Designing a minibinder for the RNA polymerase sigma-70 region 4 domain-containing protein from Sphingobium

Target sequence: MTDRPRMDPWRQLAARFRHGDITPIELRRVARAVDALPDDLHHIFCQCRFEGLSFAEIGEGLDISAEEARRKVAGIIALISHDTERQARAEARWRRLLSFWRWP

Starting binder: MDPLERWLVQQFREFSRAAEMLEEAFERAARRGRGLTEELIREYEEDLRYLRDIRDWARRKLRSYRAANA

A model of the two together, with the target as the first chain:
């Protein structure tokens, strides 16, 4: 097991933001969800998404099959999706709570 | 200034202020002694933590972005 610094995909995210491929709200939610991943999952996600490694290449690094790597990546994407949905709900809630308590 | 950097500064400022506003509103509600249930207090604590987490995230990303582009 290697102890590696986290890759920061800001170059790729910045390019997508500049080209209008991602909205500001999506950028914040996805970037926060990715940052919240445990280090090992974060590394795998970045290998797939930003380094362009195939599932076979990812599997080789983890000593697992390509199919198992594919399932692991799908699980990571699901975690990101669930967290972005959680963020959206929390954002609606705090606005409502603040409005409720602005009454003198 | 770079649009992404400007946007990160805006995120930091907006969520810093949102956290302050929620805290101020809670303080006023607590002084009046009305509308505060244990459930609402728990929701307040969760939301304040969430807003502060976004503020802190924005600060970290801004510092990282500036270091990478220095």
């Amino acid at each position: 097991m290697t102890d590696r610094p986290r890759m920061d995909p800001w170059r790729q995210l910045a390019a997508r933001f500049r080209h209008g491929d991602i909205t500001p709200i999506e950028l914040r939610r996805v970037a926060r969800a990715v940052d919240a991943l445990p280090d090992d999952l974060h590394h795998i996600f970045c290998q797939c998404r930003f380094e362009g490694l195939s599932f076979a290449e990812i599997g080789e690094g983890l000593d697992i099959s390509a199919e198992e790597a594919r399932r692991k990546v799908a699980g990571i994407i699901a975690l990101i999706s669930h967290d972005t949905e959680r963020q959206a709900r929390a954002e609606a809630r705090w606005r409502r709570l603040l409005s409720f308590w602005r009454w003198p | 200034m770079d649009p992404l950097e400007r946007w990160l500064v805006q995120q930091f400022r907006e969520f810093s202020r949102a956290a302050e506003m929620l805290e101020e509103a809670f303080e006023r509600a607590a002084r009046r002694g009305r509308g505060l249930t244990e459930e609402l207090i728990r929701e307040y604590e969760e939301d304040l933590r969430y807003l502060r987490d976004i503020r802190d995230w924005a600060r970290r990303k801004l510092r990282s972005y500036r270091a990478a582009n220095a």

Every structure and binding verdict here comes from computation rather than experiment.

Round 1. My guess, going by the model, is that D53E with W57Q weakens binding. The binder's Trp57 lies against target Arg28, Ala31 and Arg32 and hydrogen-bonds to Asp35, while its Asp53 only grazes target Arg32. The variant has no reliable pose, so its contacts are unknown. Losing the broad indole ring is the likelier cause, and the starting design remains the incumbent.

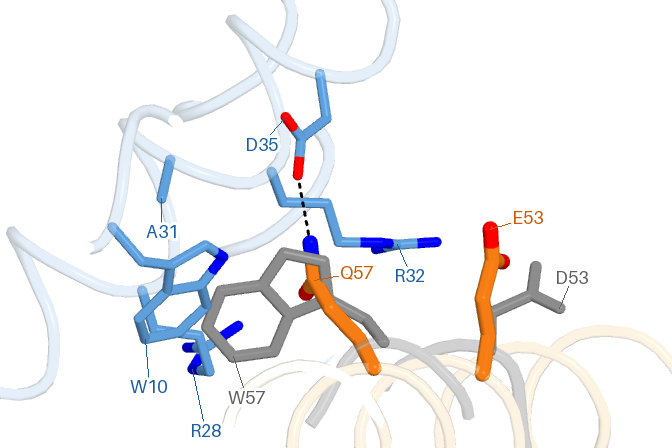
W57Q and D53E near target Trp10, Arg28, Ala31, Arg32 and Asp35, with old side chains gray, new ones orange and target residues blue. In every panel, a dashed line is a polar contact in that particular model; the description keeps to bonds found in a majority of the models.

Round 2. The D2P, A25T variant's predicted grip is looser than before. In the incumbent, Asp2 forms a salt bridge with target Arg18, and Ala25 sits against target Trp101. Proline has no charge, and branched threonine is bulkier and less suited to a helix than alanine. Either could matter, and the model cannot place this variant confidently.

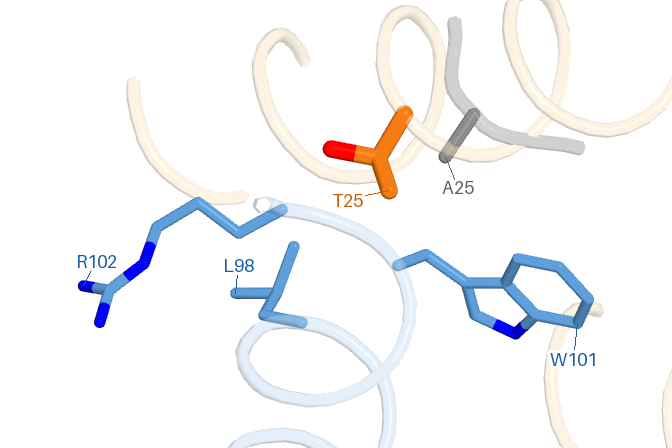
A25T beside target Leu98, Trp101 and Arg102.

Round 3. If you make D53Q and W57E, predicted binding goes down, again with no dependable pose. Glutamate at binder position 57 might pair with the target's arginines, but it gives up the ring and brings negative charge near target Asp35. Rounds 1 and 3 together point to Trp57, though both also alter position 53.

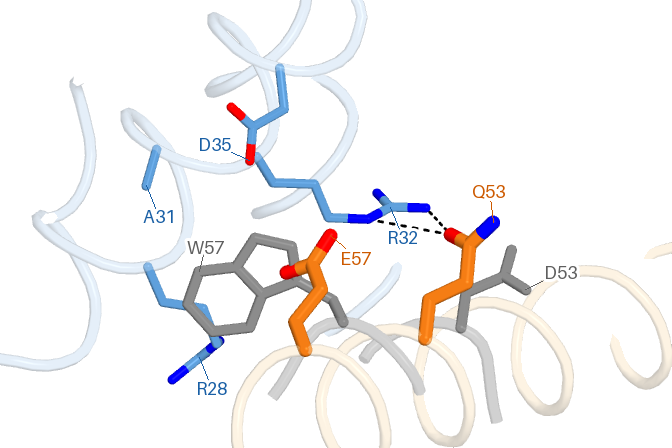
W57E and D53Q near target Arg28, Ala31, Arg32 and Asp35.

Round 4. When it comes to L36N with Y44H, modelled binding stays about where it was. Both original residues lean on target Trp101. Asn36 finds no steady partner, and His44 touches target Leu97 instead. Binder Leu22 also lets go of Trp101, and Glu46 loses its salt bridge to target Arg93. The contacts don't explain why this costs so little. The incumbent stays.

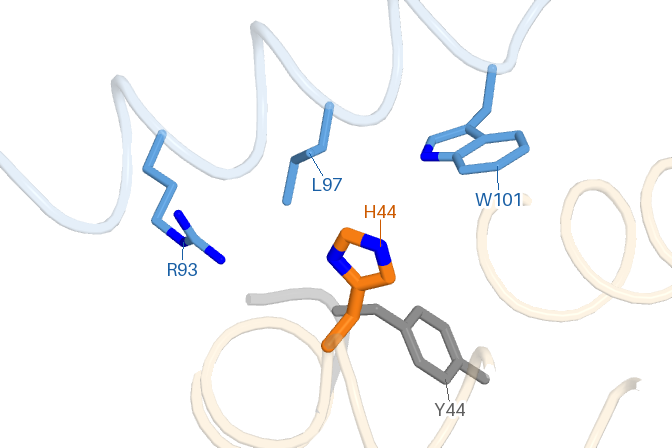
Y44H with target Arg93, Leu97 and Trp101.

Round 5. The binder with Q11K is predicted to underperform the incumbent. Its original Gln11 hydrogen-bonds to target Arg28. Lysine's side chain cannot accept that bond and would put one positive charge beside another, which plausibly explains the drop, although no trustworthy pose is available to confirm it.

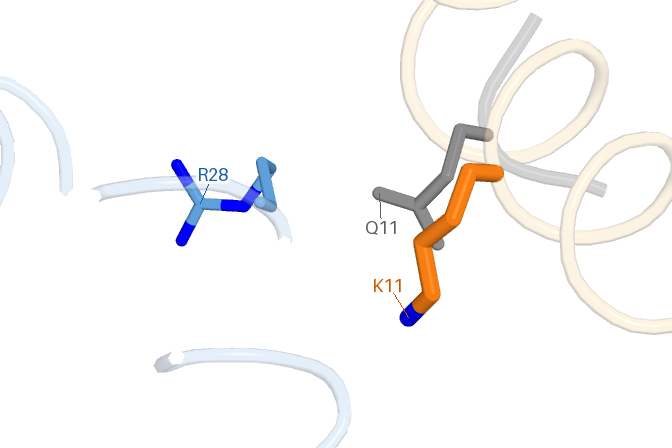
Q11K next to target Arg28.

Round 6. The L22V mutant is classed as roughly neutral for predicted affinity. Binder Leu22 nestles against target Leu97, Leu98 and Trp101, whereas the shorter valine touches Trp94. Binder Tyr44 also loses target Trp101, and Tyr50 loses target Gln87. This greasy patch seems to accept either aliphatic side chain, and the incumbent keeps its leucine.

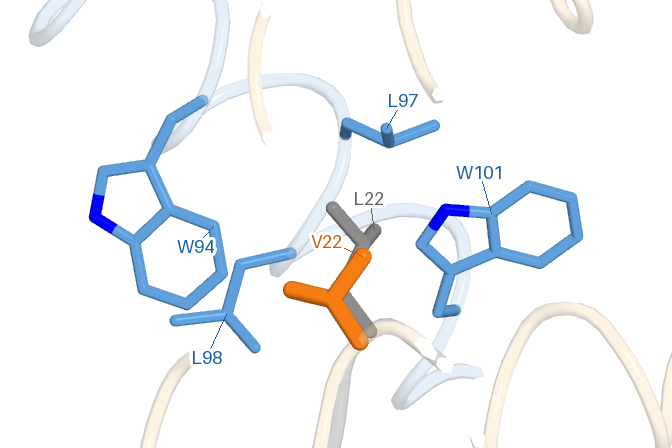
L22V among target Trp94, Leu97, Leu98 and Trp101.

Round 7. From the prediction, my guess is that I54D weakens binding. Binder Ile54 rests on target Arg32, and the aspartate variant yields no convincing pose. An acid beside an arginine sounds attractive, but arginine also has a hydrocarbon stem, and this position probably needs to offer it a nonpolar surface.

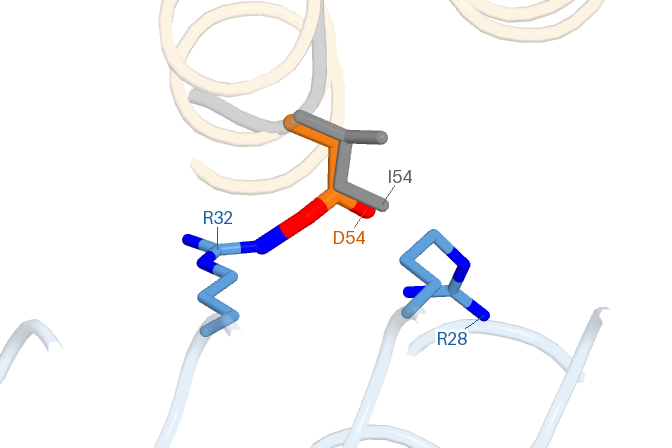
I54D near target Arg28 and Arg32.

Round 8. With E46Y and K61P, the computed grip is looser than the incumbent's. Binder Glu46 pairs with target Arg93, while Lys61 pairs with target Asp8 and Asp35 and lies along Trp10. Both charges disappear, and proline is likely to disrupt the binder's second helix. The pose is too uncertain to say which matters most.

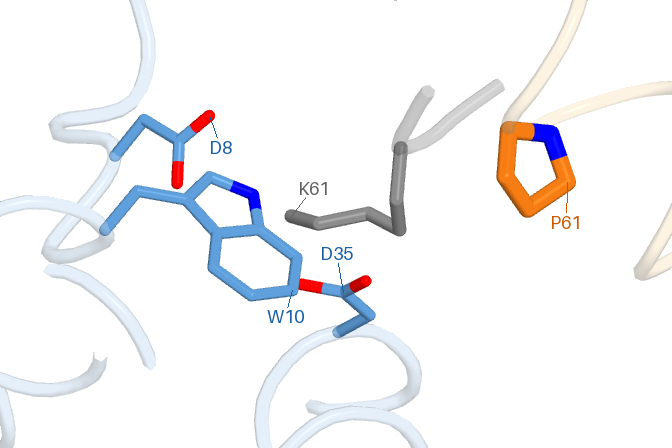
K61P, with the variant laid onto the earlier design's pose, near target Asp8, Trp10 and Asp35.

Round 9. Make L4W and K61L together and predicted binding goes down, with no well-defined complex. Binder Leu4 fits against target Trp10, Ala14 and Phe17, where tryptophan may be too large. Leucine at 61 suits a helix but cannot form Lys61's salt bridges. As in round 8, the lost lysine is a suspect, but it is not tested alone.

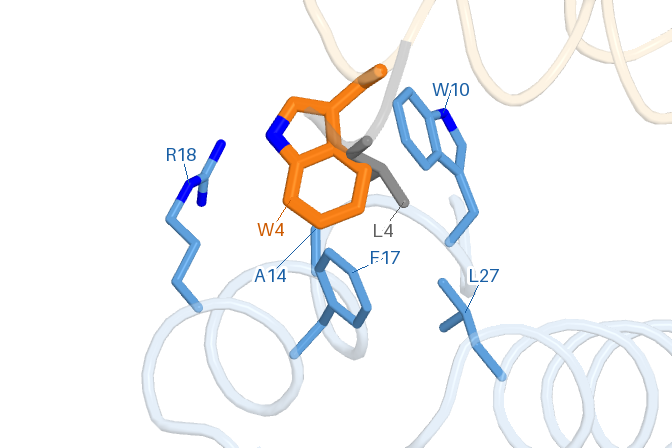
L4W with target Trp10, Ala14, Phe17, Arg18 and Leu27.

Round 10. As for Y50E, predicted binding gets far better. Binder Tyr50 covers target Gln87, Ala90, Glu91 and Trp94 and hydrogen-bonds to the Gln87 backbone. Glu50 keeps the Ala90 contact and forms salt bridges with target Arg32 and Arg86, tying into separate helices. That charge match apparently outweighs the lost ring, even as binder Ala18 and Leu36 slip off target Trp94 and Trp101, respectively. This is the new incumbent.

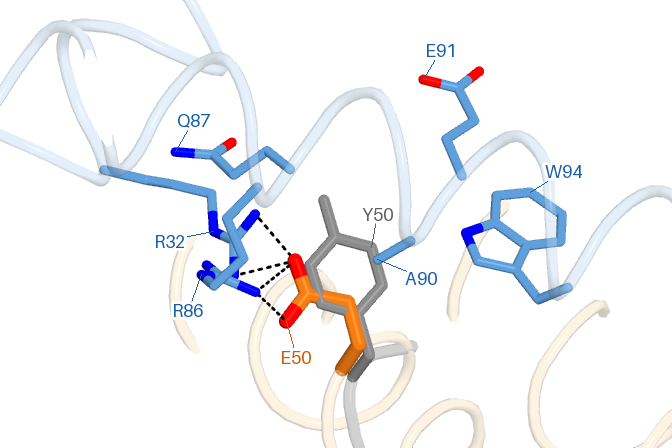
Y50E with target Arg32, Arg86, Gln87, Ala90, Glu91 and Trp94.

Round 11. The binder with M21A about matches the incumbent in modelled binding. Its Met21 by now only brushes target Leu98 and Arg102, and alanine still brushes Leu98. The long side chain seems to contribute little at this edge of the interface. The change is not kept.

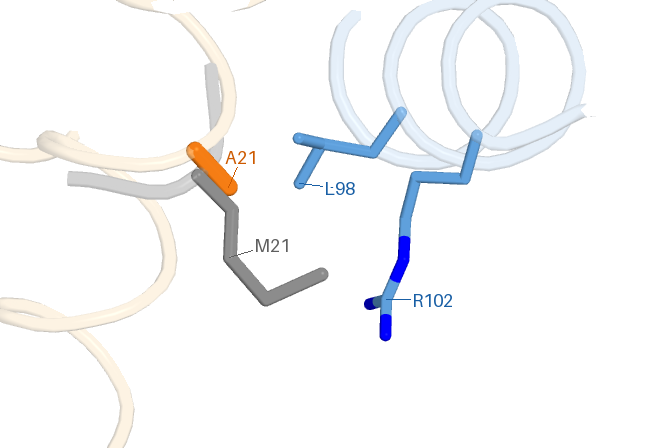
M21A near target Leu98 and Arg102.

Round 12. The L4I, W7F double mutant is predicted to enhance affinity. Binder Ile4 keeps leucine's contacts with target Trp10, Ala14 and Phe17. Phe7 keeps tryptophan's contacts with target Pro24, Leu27 and Arg28 and also reaches Phe17. Binder Asp2 pairs with target Arg18 again, and Ala18 returns to target Trp94. The pair may fit this hydrophobic surface more snugly, though neither change can claim sole credit. Both join the incumbent.

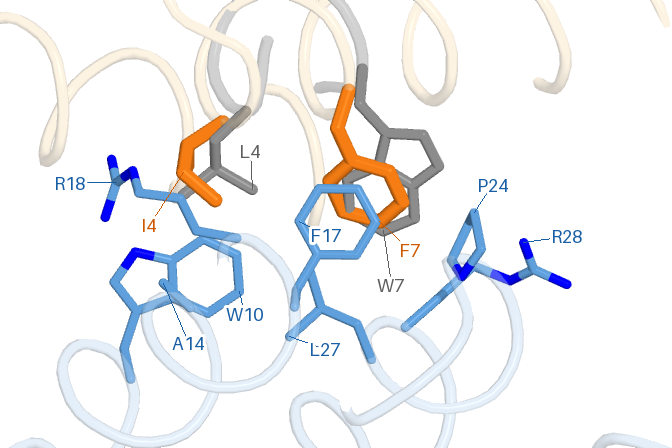
W7F and L4I with target Trp10, Ala14, Phe17, Arg18, Pro24, Leu27 and Arg28.

Round 13. My reading of the model is that I4L with I54G weakens binding greatly. Binder Leu4 touches the same target residues as Ile4, but Gly54 hardly reaches target Arg32. Binder Phe7 also loses target Phe17 and Leu27, and Glu43 comes off target Arg93. I suspect the glycine, which removes packing and tends to destabilize helices, but the leucine may contribute.

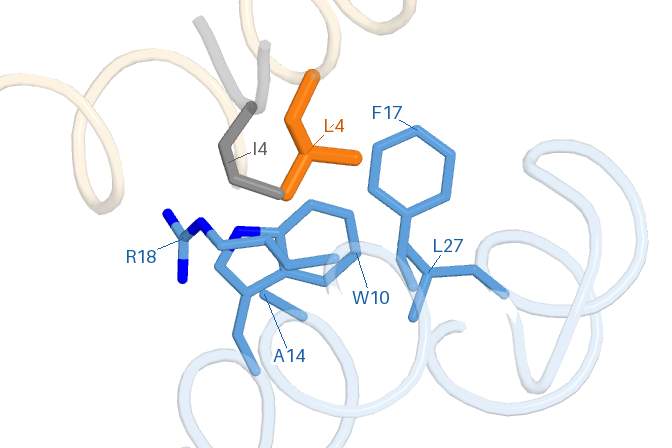
I4L beside target Trp10, Ala14, Phe17, Arg18 and Leu27.

Round 14. The D47S, I54V variant's predicted grip is tighter than before. Binder Asp47 forms a salt bridge with target Arg93 and touches Trp94 and Leu97. Ser47 hydrogen-bonds to Arg93 instead and stays against Trp94, while binder Glu43 gains a salt bridge to target Arg96. Val54 preserves the packing on target Arg32. Serine may ease crowding among the binder's acids, but the two effects cannot be separated. Both changes are carried forward.

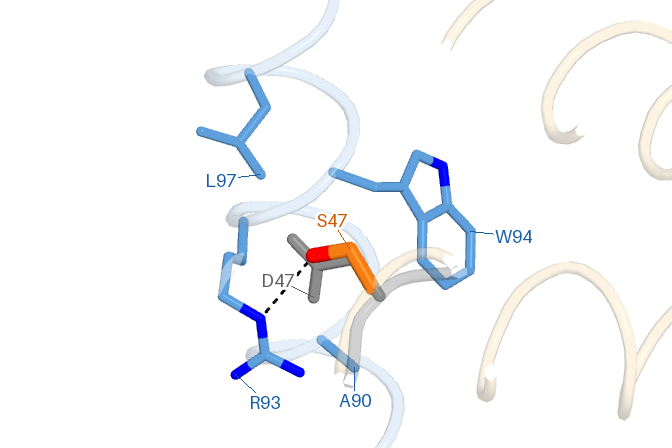
D47S with target Ala90, Arg93, Trp94 and Leu97.

Round 15. If you make F7W and V54G, computed binding goes down. Binder Trp7 keeps phenylalanine's contacts, adds target Trp10 and hydrogen-bonds to the target's Pro24 backbone. However, Gly54 scarcely meets target Arg32, and binder Glu50 loses its salt bridge to that arginine. Binder Ile4 and Leu8 also lose target Arg18 and Trp10, respectively. Glycine is the common factor with round 13, so it is the stronger suspect.

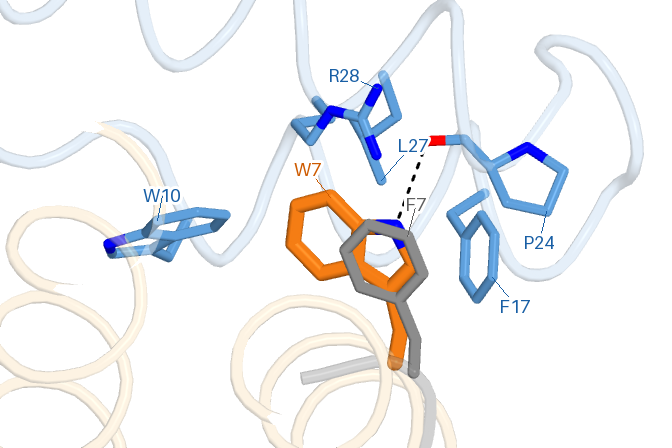
F7W with target Trp10, Phe17, Pro24, Leu27 and Arg28.

Round 16. Now, when it comes to E43Y with E50F, predicted binding gets much worse. Binder Tyr43 still lies on target Arg93 but cannot form the salt bridge to Arg96. Phe50 covers target Gln87, Ala90, Glu91 and Trp94, as tyrosine once did, and gives up the bridges to target Arg32 and Arg86. This fits round 10's preference for an acid at 50, though position 43 may share the blame.

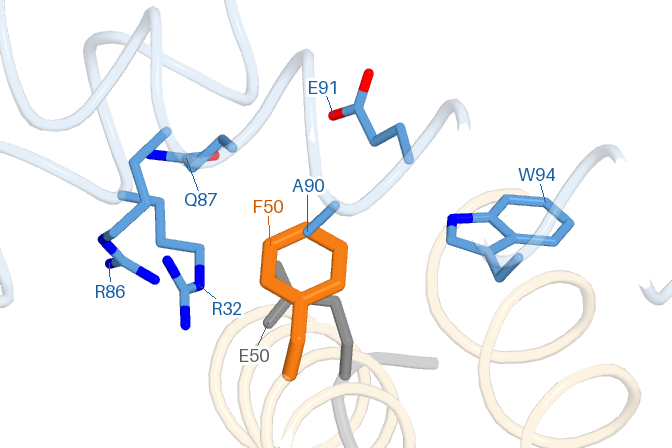
E50F with target Arg32, Arg86, Gln87, Ala90, Glu91 and Trp94.

The best design overall is the round 14 incumbent, carrying L4I, W7F, D47S, Y50E and I54V. It has a confidently modelled interface and is predicted to bind far better than the start.

Final binder: MDPIERFLVQQFREFSRAAEMLEEAFERAARRGRGLTEELIREYEESLRELRDVRDWARRKLRSYRAANA

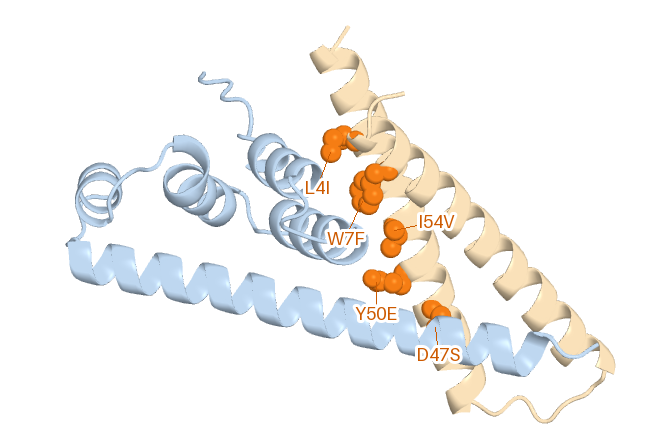
The final complex, with the target pale blue, the binder pale orange and side chains that differ from the start as orange spheres.

So what does this target want? The predictions favor acids facing its arginines, above all binder Glu50 between target Arg32 and Arg86, the only improvement traced to a single change. Binder Glu43 and Glu46 add bridges to target Arg96 and Arg93, while a small polar serine serves at 47.

They also favor nonpolar packing: binder Ile4 and Phe7 on the surface around target Phe17, and valine or isoleucine at 54 against target Arg32. Keep the binder's Gln11 as a hydrogen-bond partner for target Arg28, and probably its Trp57 and Lys61, which both engage target Asp35 but are only tested in pairs. Binder positions 21, 22, 36 and 44, near target Leu98 and Trp101, look more forgiving.

On the binder, the predictions argue against lysine at 11, aspartate or glycine at 54 and an aromatic ring at 50. With less certainty, they also discourage tryptophan at 4, a polar replacement for Trp57, and proline or leucine at 61.